Designing a minibinder against acetate kinase

The target is acetate kinase from Pseudomonadota, possibly a single domain of it: MPTLEPSRAEARVIVAHLGNGASLCALQNGRSIATTMGFSPLDGLVMGTRCGSIVPGVVLYLMNHYGMDAPALEQLLYHESGLLGVSGISGDMRTLLASDNPQAQEAIELFVYRIGCEIGSLAAALGGLDALIFTGGIGEHSALIRAKICHQAAWLGLELDESANQATAICISTAGSKIATWVVPSNENLMIARHTLRQLTVANVRM

The starting binder is: MSKVDVRIRLERDEDGREVVKVDIRDDDGNSATFEGLVRNYRQIQALAAIANFLRKGGDLEDVLDLLEFLFQ

Computed backbone of the complex, before any changes:
């Protein structure tokens, strides 16, 4: 077994693409190890209106106890779930961030909670974590969401530089942080960004 | 028609355990709060998936039955 292959020179990276939905991809030595994006648009993390990963028992319960057919389930799970379902207000994160309704805050907390859990899961798959990269519209433009997620990752040794984060610096971790944390613009030099991310993994920078 | 207001809160209890609380109120002024331990994040995703379905016309007992199924 080549001990050099998982060495410190081969960074263990999570890319958090936070756009209209959310997906995380774990990379080691520039190769994708795991991702939250499945083969179906219903799989993965909580998204604006789509449910993400749920247990099949819920689908069966709705069919058996409420008589829901496939079109009704599709409408619910694709269009009436996710952040919209939790908040009762909107699936749009910008709208939720601007709202003073407590249910908007609960939707945001669910979003952050799930991302924090997946960071832990992907870090376990990587055997640790060396870098966290934020990209996508929310990842690039919401210092609040980045701060909440980074605070959830503090147990991994991530130390957020609060001033750098509020300024949306390229590096938002402190010098003492065990996890280098970066913000990558989603639409600047898209071909270069995609090339870099493909050397690390199949990044979720789709348009 | 009979609408149910459903408000979801994710909290930690005094022992640090993750807890979901669901406040339910119908048009007749009846209310209930369901409380469930979060043992699996899929329970929260399932709740998020069905929250608007619950609001559309379940009665209070039907909502509580479904919540008990999710958090058994």
């Amino acid at each position: 077994m080549p001990t050099l292959e998982p060495s410190r020179a081969e960074a263990r990276v999570i890319v958090a693409h936070l756009g209209n939905g959310a997906s995380l991809c774990a990379l080691q030595n520039g190769r994708s190890i795991a991702t939250t994006m499945g083969f179906s648009p219903l799989d993965g993390l909580v998204m604006g209106t789509r449910c993400g990963s749920i247990v099949p028992g819920v689908v069966l319960y709705l069919m058996n106890h409420y008589g829901m057919d496939a079109p009704a389930l599709e409408q619910l799970l694709y269009h009436e779930s996710g952040l919209l379902g939790v908040s009762g207000i909107s699936g749009d994160m910008r709208t939720l961030l601007a709202s003073d309704n407590p249910q908007a805050q609960e939707a945001i907390e669910l979003f952050v909670y799930r991302i924090g859990c997946e960071i832990g899961s992907l870090a376990a798959a990587l055997g640790g974590l060396d870098a966290l990269i934020f990209t996508g519209g929310i990842g690039e433009h919401s210092a609040l969401i980045r701060a909440k997620i980074c605070h959830q990752a503090a147990w991994l040794g991530l130390e957020l530089d609060e001033s750098a984060n509020q300024a949306t610096a390229i590096c938002i971790s402190t010098a003492g942080s065990k996890i280098a944390t970066w913000v990558v613009p989603s639409n600047e030099n898209l071909m270069i960004a995609r090339h870099t991310l493909r050397q690390l993994t199949v990044a979720n920078v789709r348009m | 028609m009979s609408k149910v207001d459903v408000r979801i809160r994710l909290e930690r209890d005094e022992d640090g355990r993750e807890v979901v609380k669901v406040d339910i109120r119908d048009d007749d002024g009846n209310s209930a709060t369901f409380e469930g331990l979060v043992r699996n994040y899929r329970q929260i995703q399932a709740l998020a998936a069905i929250a608007n379905f619950l609001r559309k016309g379940g009665d209070l007992e039907d909502v509580l039955d479904l919540l008990e199924f999710l958090f058994q």

All structures here are computed, and every verdict on binding comes from a prediction about the interface rather than a measurement.

1. What happens if the binder's first strand takes I to N at position 8 and L to H at position 10? I8 and L10 make backbone hydrogen bonds to the target's Q103 and E106 respectively, and L10 also rests on Y113. The pair is predicted to be deleterious. The candidate cannot be placed on the target with confidence, so its contacts are unknown. Losing two hydrophobic side chains may unsettle the strand.

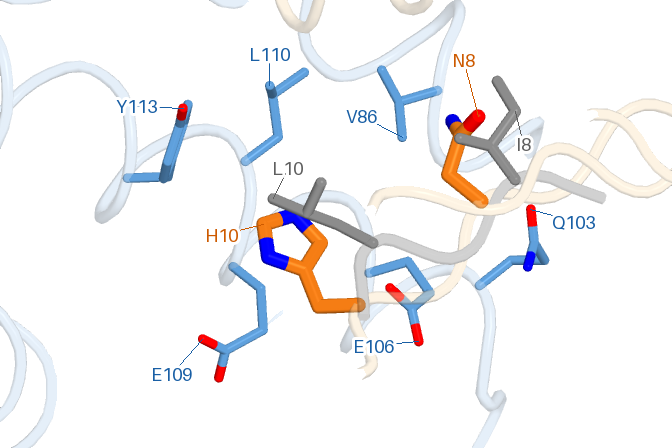
I to N at position 8 and L to H at position 10, overlaid on the earlier pose near the target's Q103, E106 and Y113, with old side chains gray, new ones orange and target residues blue. These views use one predicted model apiece and draw its polar contacts as dashes; the text goes by what most predictions agree on, which may be fewer bonds.

2. How does the first helix take R to P at position 55 with K to R at position 56? R55 hydrogen-bonds to the target backbone at G85 and V86, while K56 forms a salt bridge with E80. The predicted effect is neutral. R56 keeps the bridge and P55 makes no lasting contact, a loss perhaps offset by new packing elsewhere, including binder V38 on target Y113.

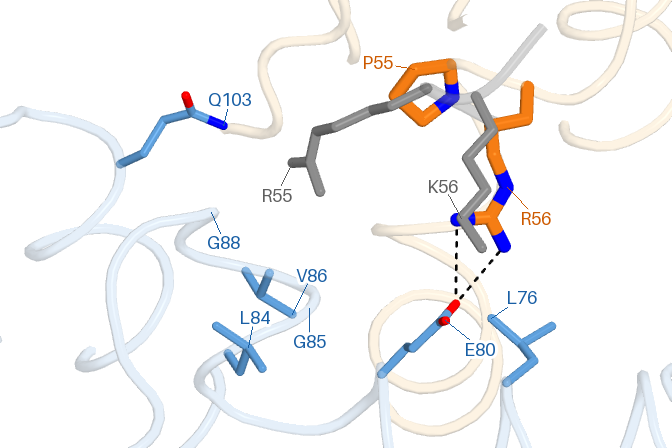
R to P at position 55 and K to R at position 56, near the target's E80, G85 and V86.

3. What about Q to N at position 45 and A to S at position 46, in the same helix? Q45 hydrogen-bonds to the target's R114 and the backbone of G44 and S53, while A46 only grazes I54 and V58. The modelled interaction gets much stronger, and this candidate becomes the baseline. N45 keeps both backbone bonds, and S46 packs on I54 and bonds to the backbone of V55. Binder R7 also gains a salt bridge with target E106. Short polar side chains probably suit this loop's exposed backbone, though neither substitution can be credited alone.

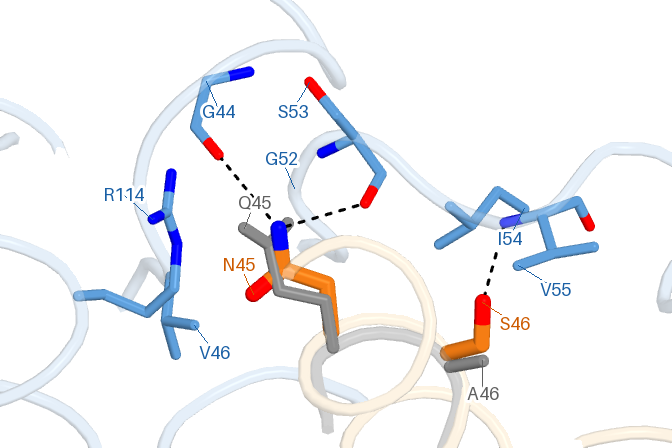
Q to N at position 45 and A to S at position 46, beside the target's G44, S53, I54 and V55.

4. Where do N to S at position 52 and G to L at position 58 lead? N52 bonds to the backbone of target E80, and G58, in a binder loop, has no stable contact. Together they are predicted to be beneficial, and both are carried forward. S52 keeps the bond and adds packing on E80, while L58 reaches the target's Y66. Covering that ring with a hydrophobic side chain plausibly helps, but serine may contribute too.

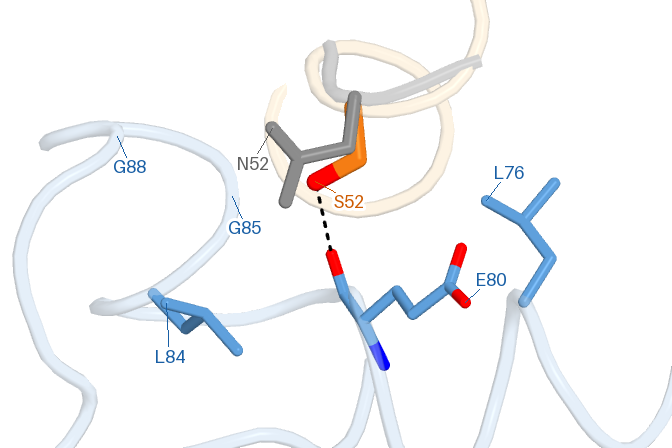
N to S at position 52, near the target's L76, E80 and G85.

5. What follows from I to L at position 8 with F to M at position 69? I8 now just brushes the target's V86, E106 and L110, and F69, on the second helix, lies against G57, V58 and Y61. The modelled interaction weakens. L8 packs on V86, but M69 loses G57. A flat ring may cover that glycine better, although leucine could share the blame.

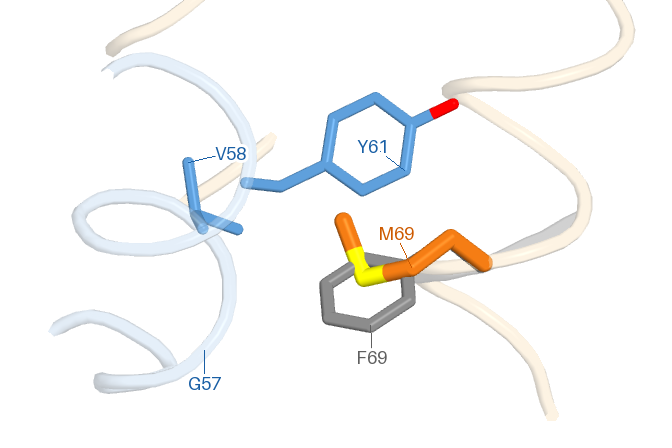
F to M at position 69, facing the target's G57, V58 and Y61.

6. What does A to H at position 51 do alone? A51, on the first helix, sits against target G85. This substitution is predicted to be neutral. H51 packs on V86 instead, and gains and losses elsewhere around the target's E106 and L110 seem to cancel.

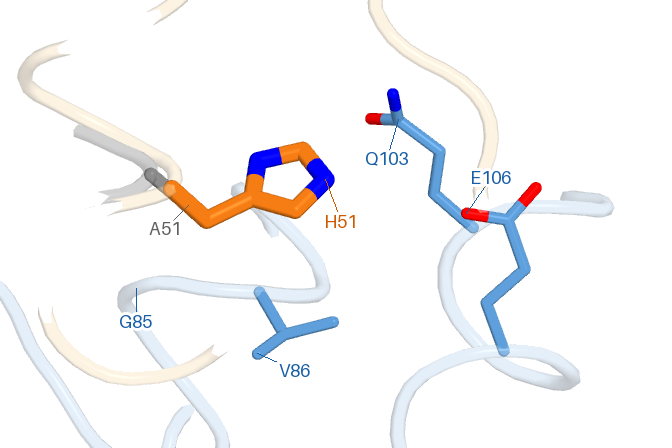
A to H at position 51, near the target's G85 and V86.

7. And A to S at position 49, where the binder backbone hydrogen-bonds to target S81? The modelled interaction hardly changes. S49 loses that bond and only skims its surroundings, while binder I8 and L10 gain packing on target L110, possibly compensating.

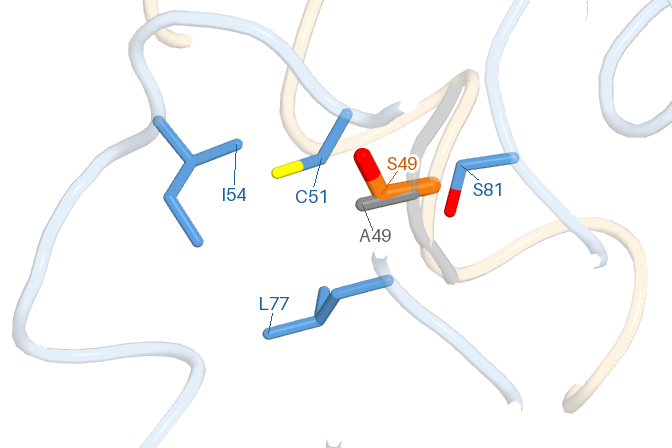
A to S at position 49, among the target's C51, I54, L77 and S81.

8. How does F to Y at position 69 fare, given that F69 covers the target's G57, V58 and Y61? It is predicted to be neutral. Y69 retains all three contacts and adds a hydrogen bond to the G57 backbone, which may merely repay the cost of taking its hydroxyl out of water.

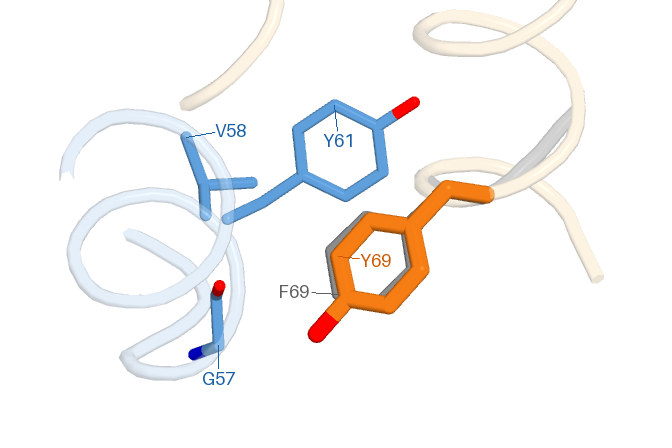
F to Y at position 69, against the target's G57, V58 and Y61.

9. What comes of S to A at position 46 with R to M at position 55? S46 bonds to the target backbone at V55, and R55 at G85 and V86. The combination is predicted to be deleterious. Neither new side chain can make those bonds, and both touch the target only lightly. Since proline at 55 was tolerated in another pairing, the lost serine is the likelier cause.

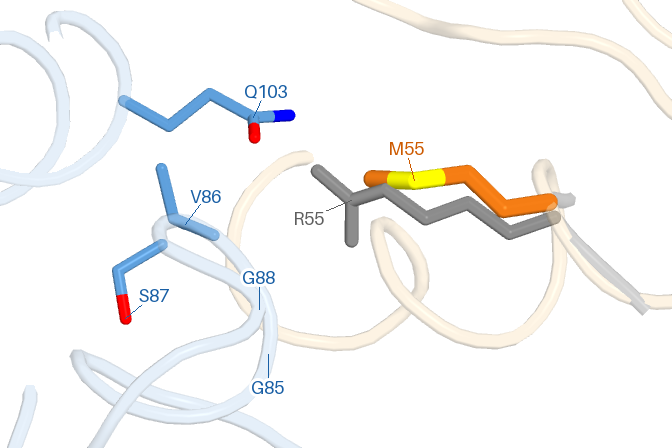
R to M at position 55, beside the target's G85 and V86.

10. Does R to F at position 9 matter, where R9 on the first strand leans on target E106? The prediction is neutral. F9 packs on the same glutamate, suggesting that the positive charge contributes little here.

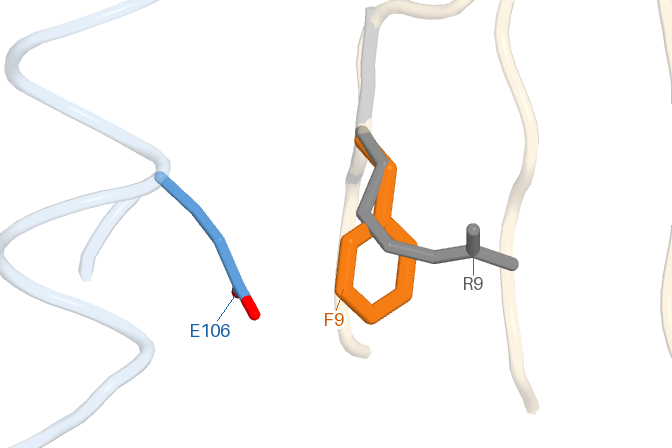
R to F at position 9, next to the target's E106.

11. What of Y to P at position 41, where Y41 on the first helix contacts the target's S53 and R114? The modelled interaction gets stronger, and P41 joins the baseline. It packs on R114 and C117, and its backbone hydrogen-bonds to R114. Proline often suits the start of a helix, and its compact ring may let the binder settle closer.

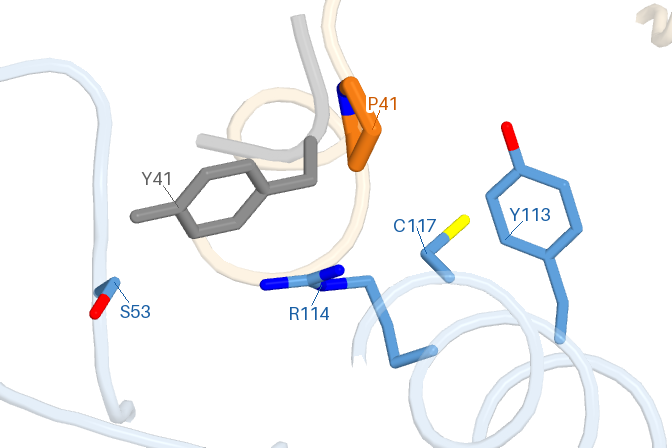
Y to P at position 41, near the target's S53, R114 and C117.

12. How do I to M at position 8 and R to K at position 55 perform? I8 now packs on target V86, and R55 bonds to the backbone of G85 and V86. Their predicted effect is neutral. M8 keeps its packing and adds a backbone bond to E106, while K55 preserves both bonds, so lysine apparently serves as a donor too.

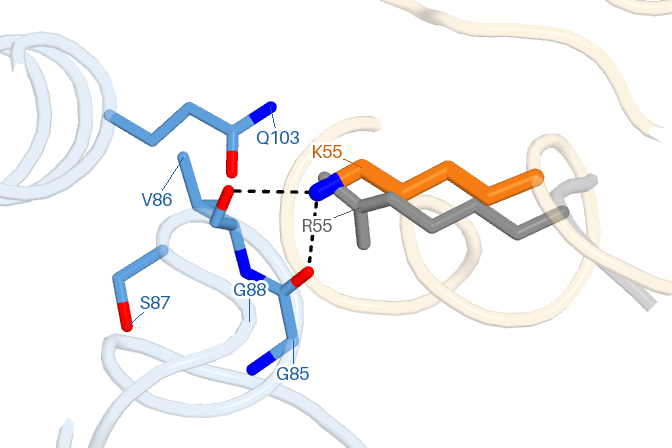
R to K at position 55, beside the target's G85 and V86.

13. What does A to H at position 51 do with P41 in place? A51 still rests on target G85. The substitution is predicted to be beneficial and is kept. H51 now covers both G85 and V86, while binder I8 leaves V86 to pack on L110 and bond to E106. The baseline differs from that in candidate 6 only at position 41, so proline may allow a pose that better accommodates the histidine.

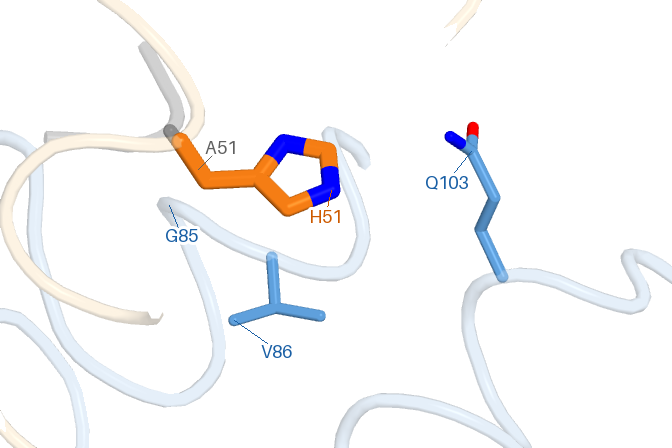
A to H at position 51, against the target's G85, V86 and Q103.

14. What happens with I to V at position 8 and R to W at position 42? I8 contacts the target's E106 and L110, and R42, on the first helix, lies along S53 and I54. The modelled interaction stays about level. Both replacements keep those contacts, although binder P41 loses its bond to target R114. Tryptophan's broad face may stand in for arginine's long side chain.

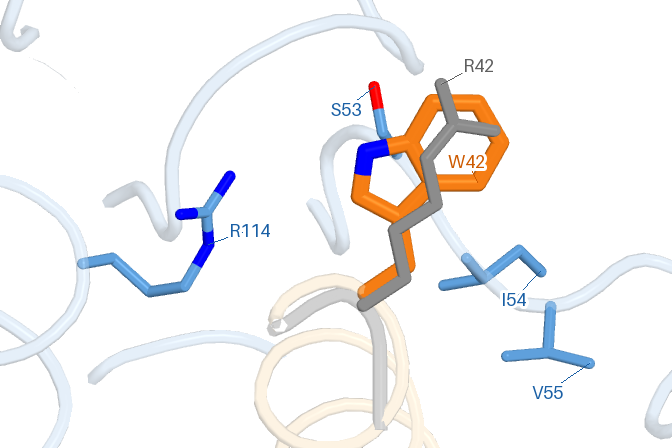
R to W at position 42, over the target's S53 and I54.

15. Is anything altered by D to E at position 62, where D62 on the second helix scarcely reaches target Y66? The substitution is predicted to be neutral. E62 has the same charge and the same faint contact, as befits a peripheral position.

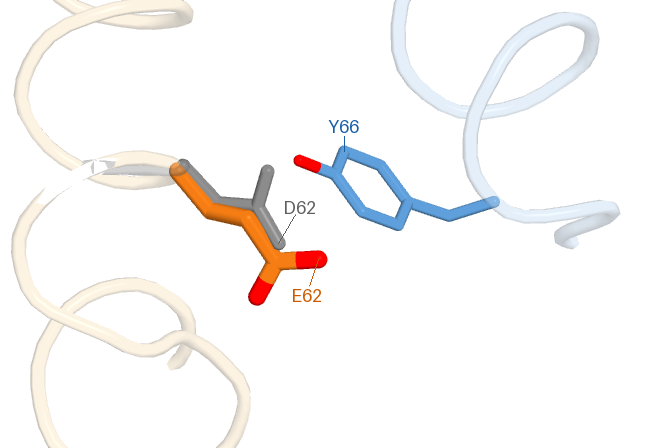
D to E at position 62, near the target's Y66.

16. How about R to L at position 42, again replacing the arginine on the target's S53 and I54? The modelled interaction gets weaker. L42 touches both residues, but binder I44 loses packing on L110 and R114. P41 also loses its bond, though that was tolerated alongside tryptophan. Leucine may be too small to maintain the surrounding fit.

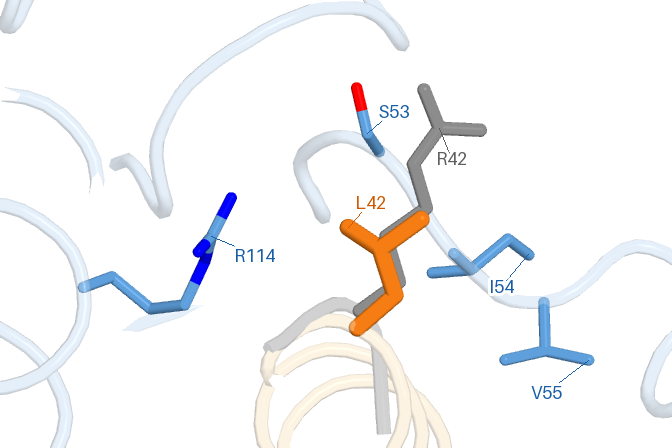
R to L at position 42, over the target's S53 and I54.

17. What results from L to F at position 58, where the binder's loop leucine meets target Y66? This is predicted to be strongly deleterious. F58 still packs on Y66, and binder H51 even gains a bond to the target's G85 backbone, so the contacts do not explain the drop.

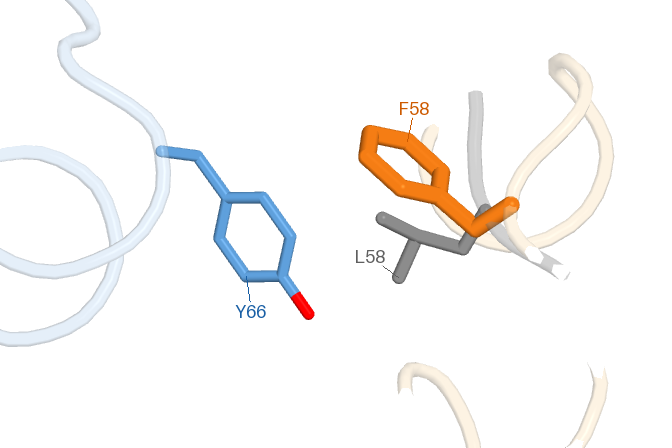
L to F at position 58, beside the target's Y66.

The best design is candidate 13, which carries P41, N45, S46, H51, S52 and L58. Its interface is modelled with confidence, and it is predicted to bind much more strongly than the starting binder.

Its sequence is: MSKVDVRIRLERDEDGREVVKVDIRDDDGNSATFEGLVRNPRQINSLAAIHSFLRKGLDLEDVLDLLEFLFQ

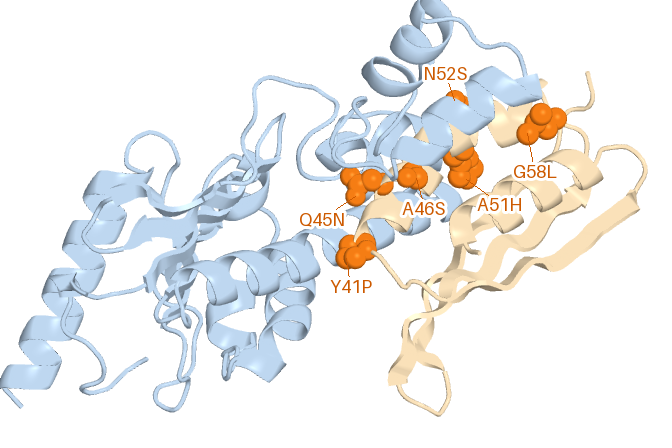
The final complex, with the target pale blue, the binder pale orange and side chains that differ from the start as orange spheres.

What does this target want from a binder? The predictions favor a first helix that offers short polar side chains to the target's backbone: N45 to G44 and C51, S46 to V55, and S52 to E80, although each arrived in a paired substitution. They also favor proline at 41 against the target's R114 and C117 and, with it, histidine at 51 over G85 and V86. Position 42 appears to need a large side chain, while position 55 is more forgiving.

Around this core, the models favor hydrophobic cover: binder I8, L10 and I44 on the target's L110 and Y113 patch, F53 among L62, Y66, M68 and L76, leucine at 58 on Y66, and an aromatic ring at 69 over G57, V58 and Y61. Binder R7 adds a salt bridge to target E106. The predictions argue against leucine at 42 and especially phenylalanine at 58. They also disfavor three pairings: polar residues at 8 and 10, leucine at 8 with methionine at 69, and removing the hydrogen-bonding side chains at both 46 and 55.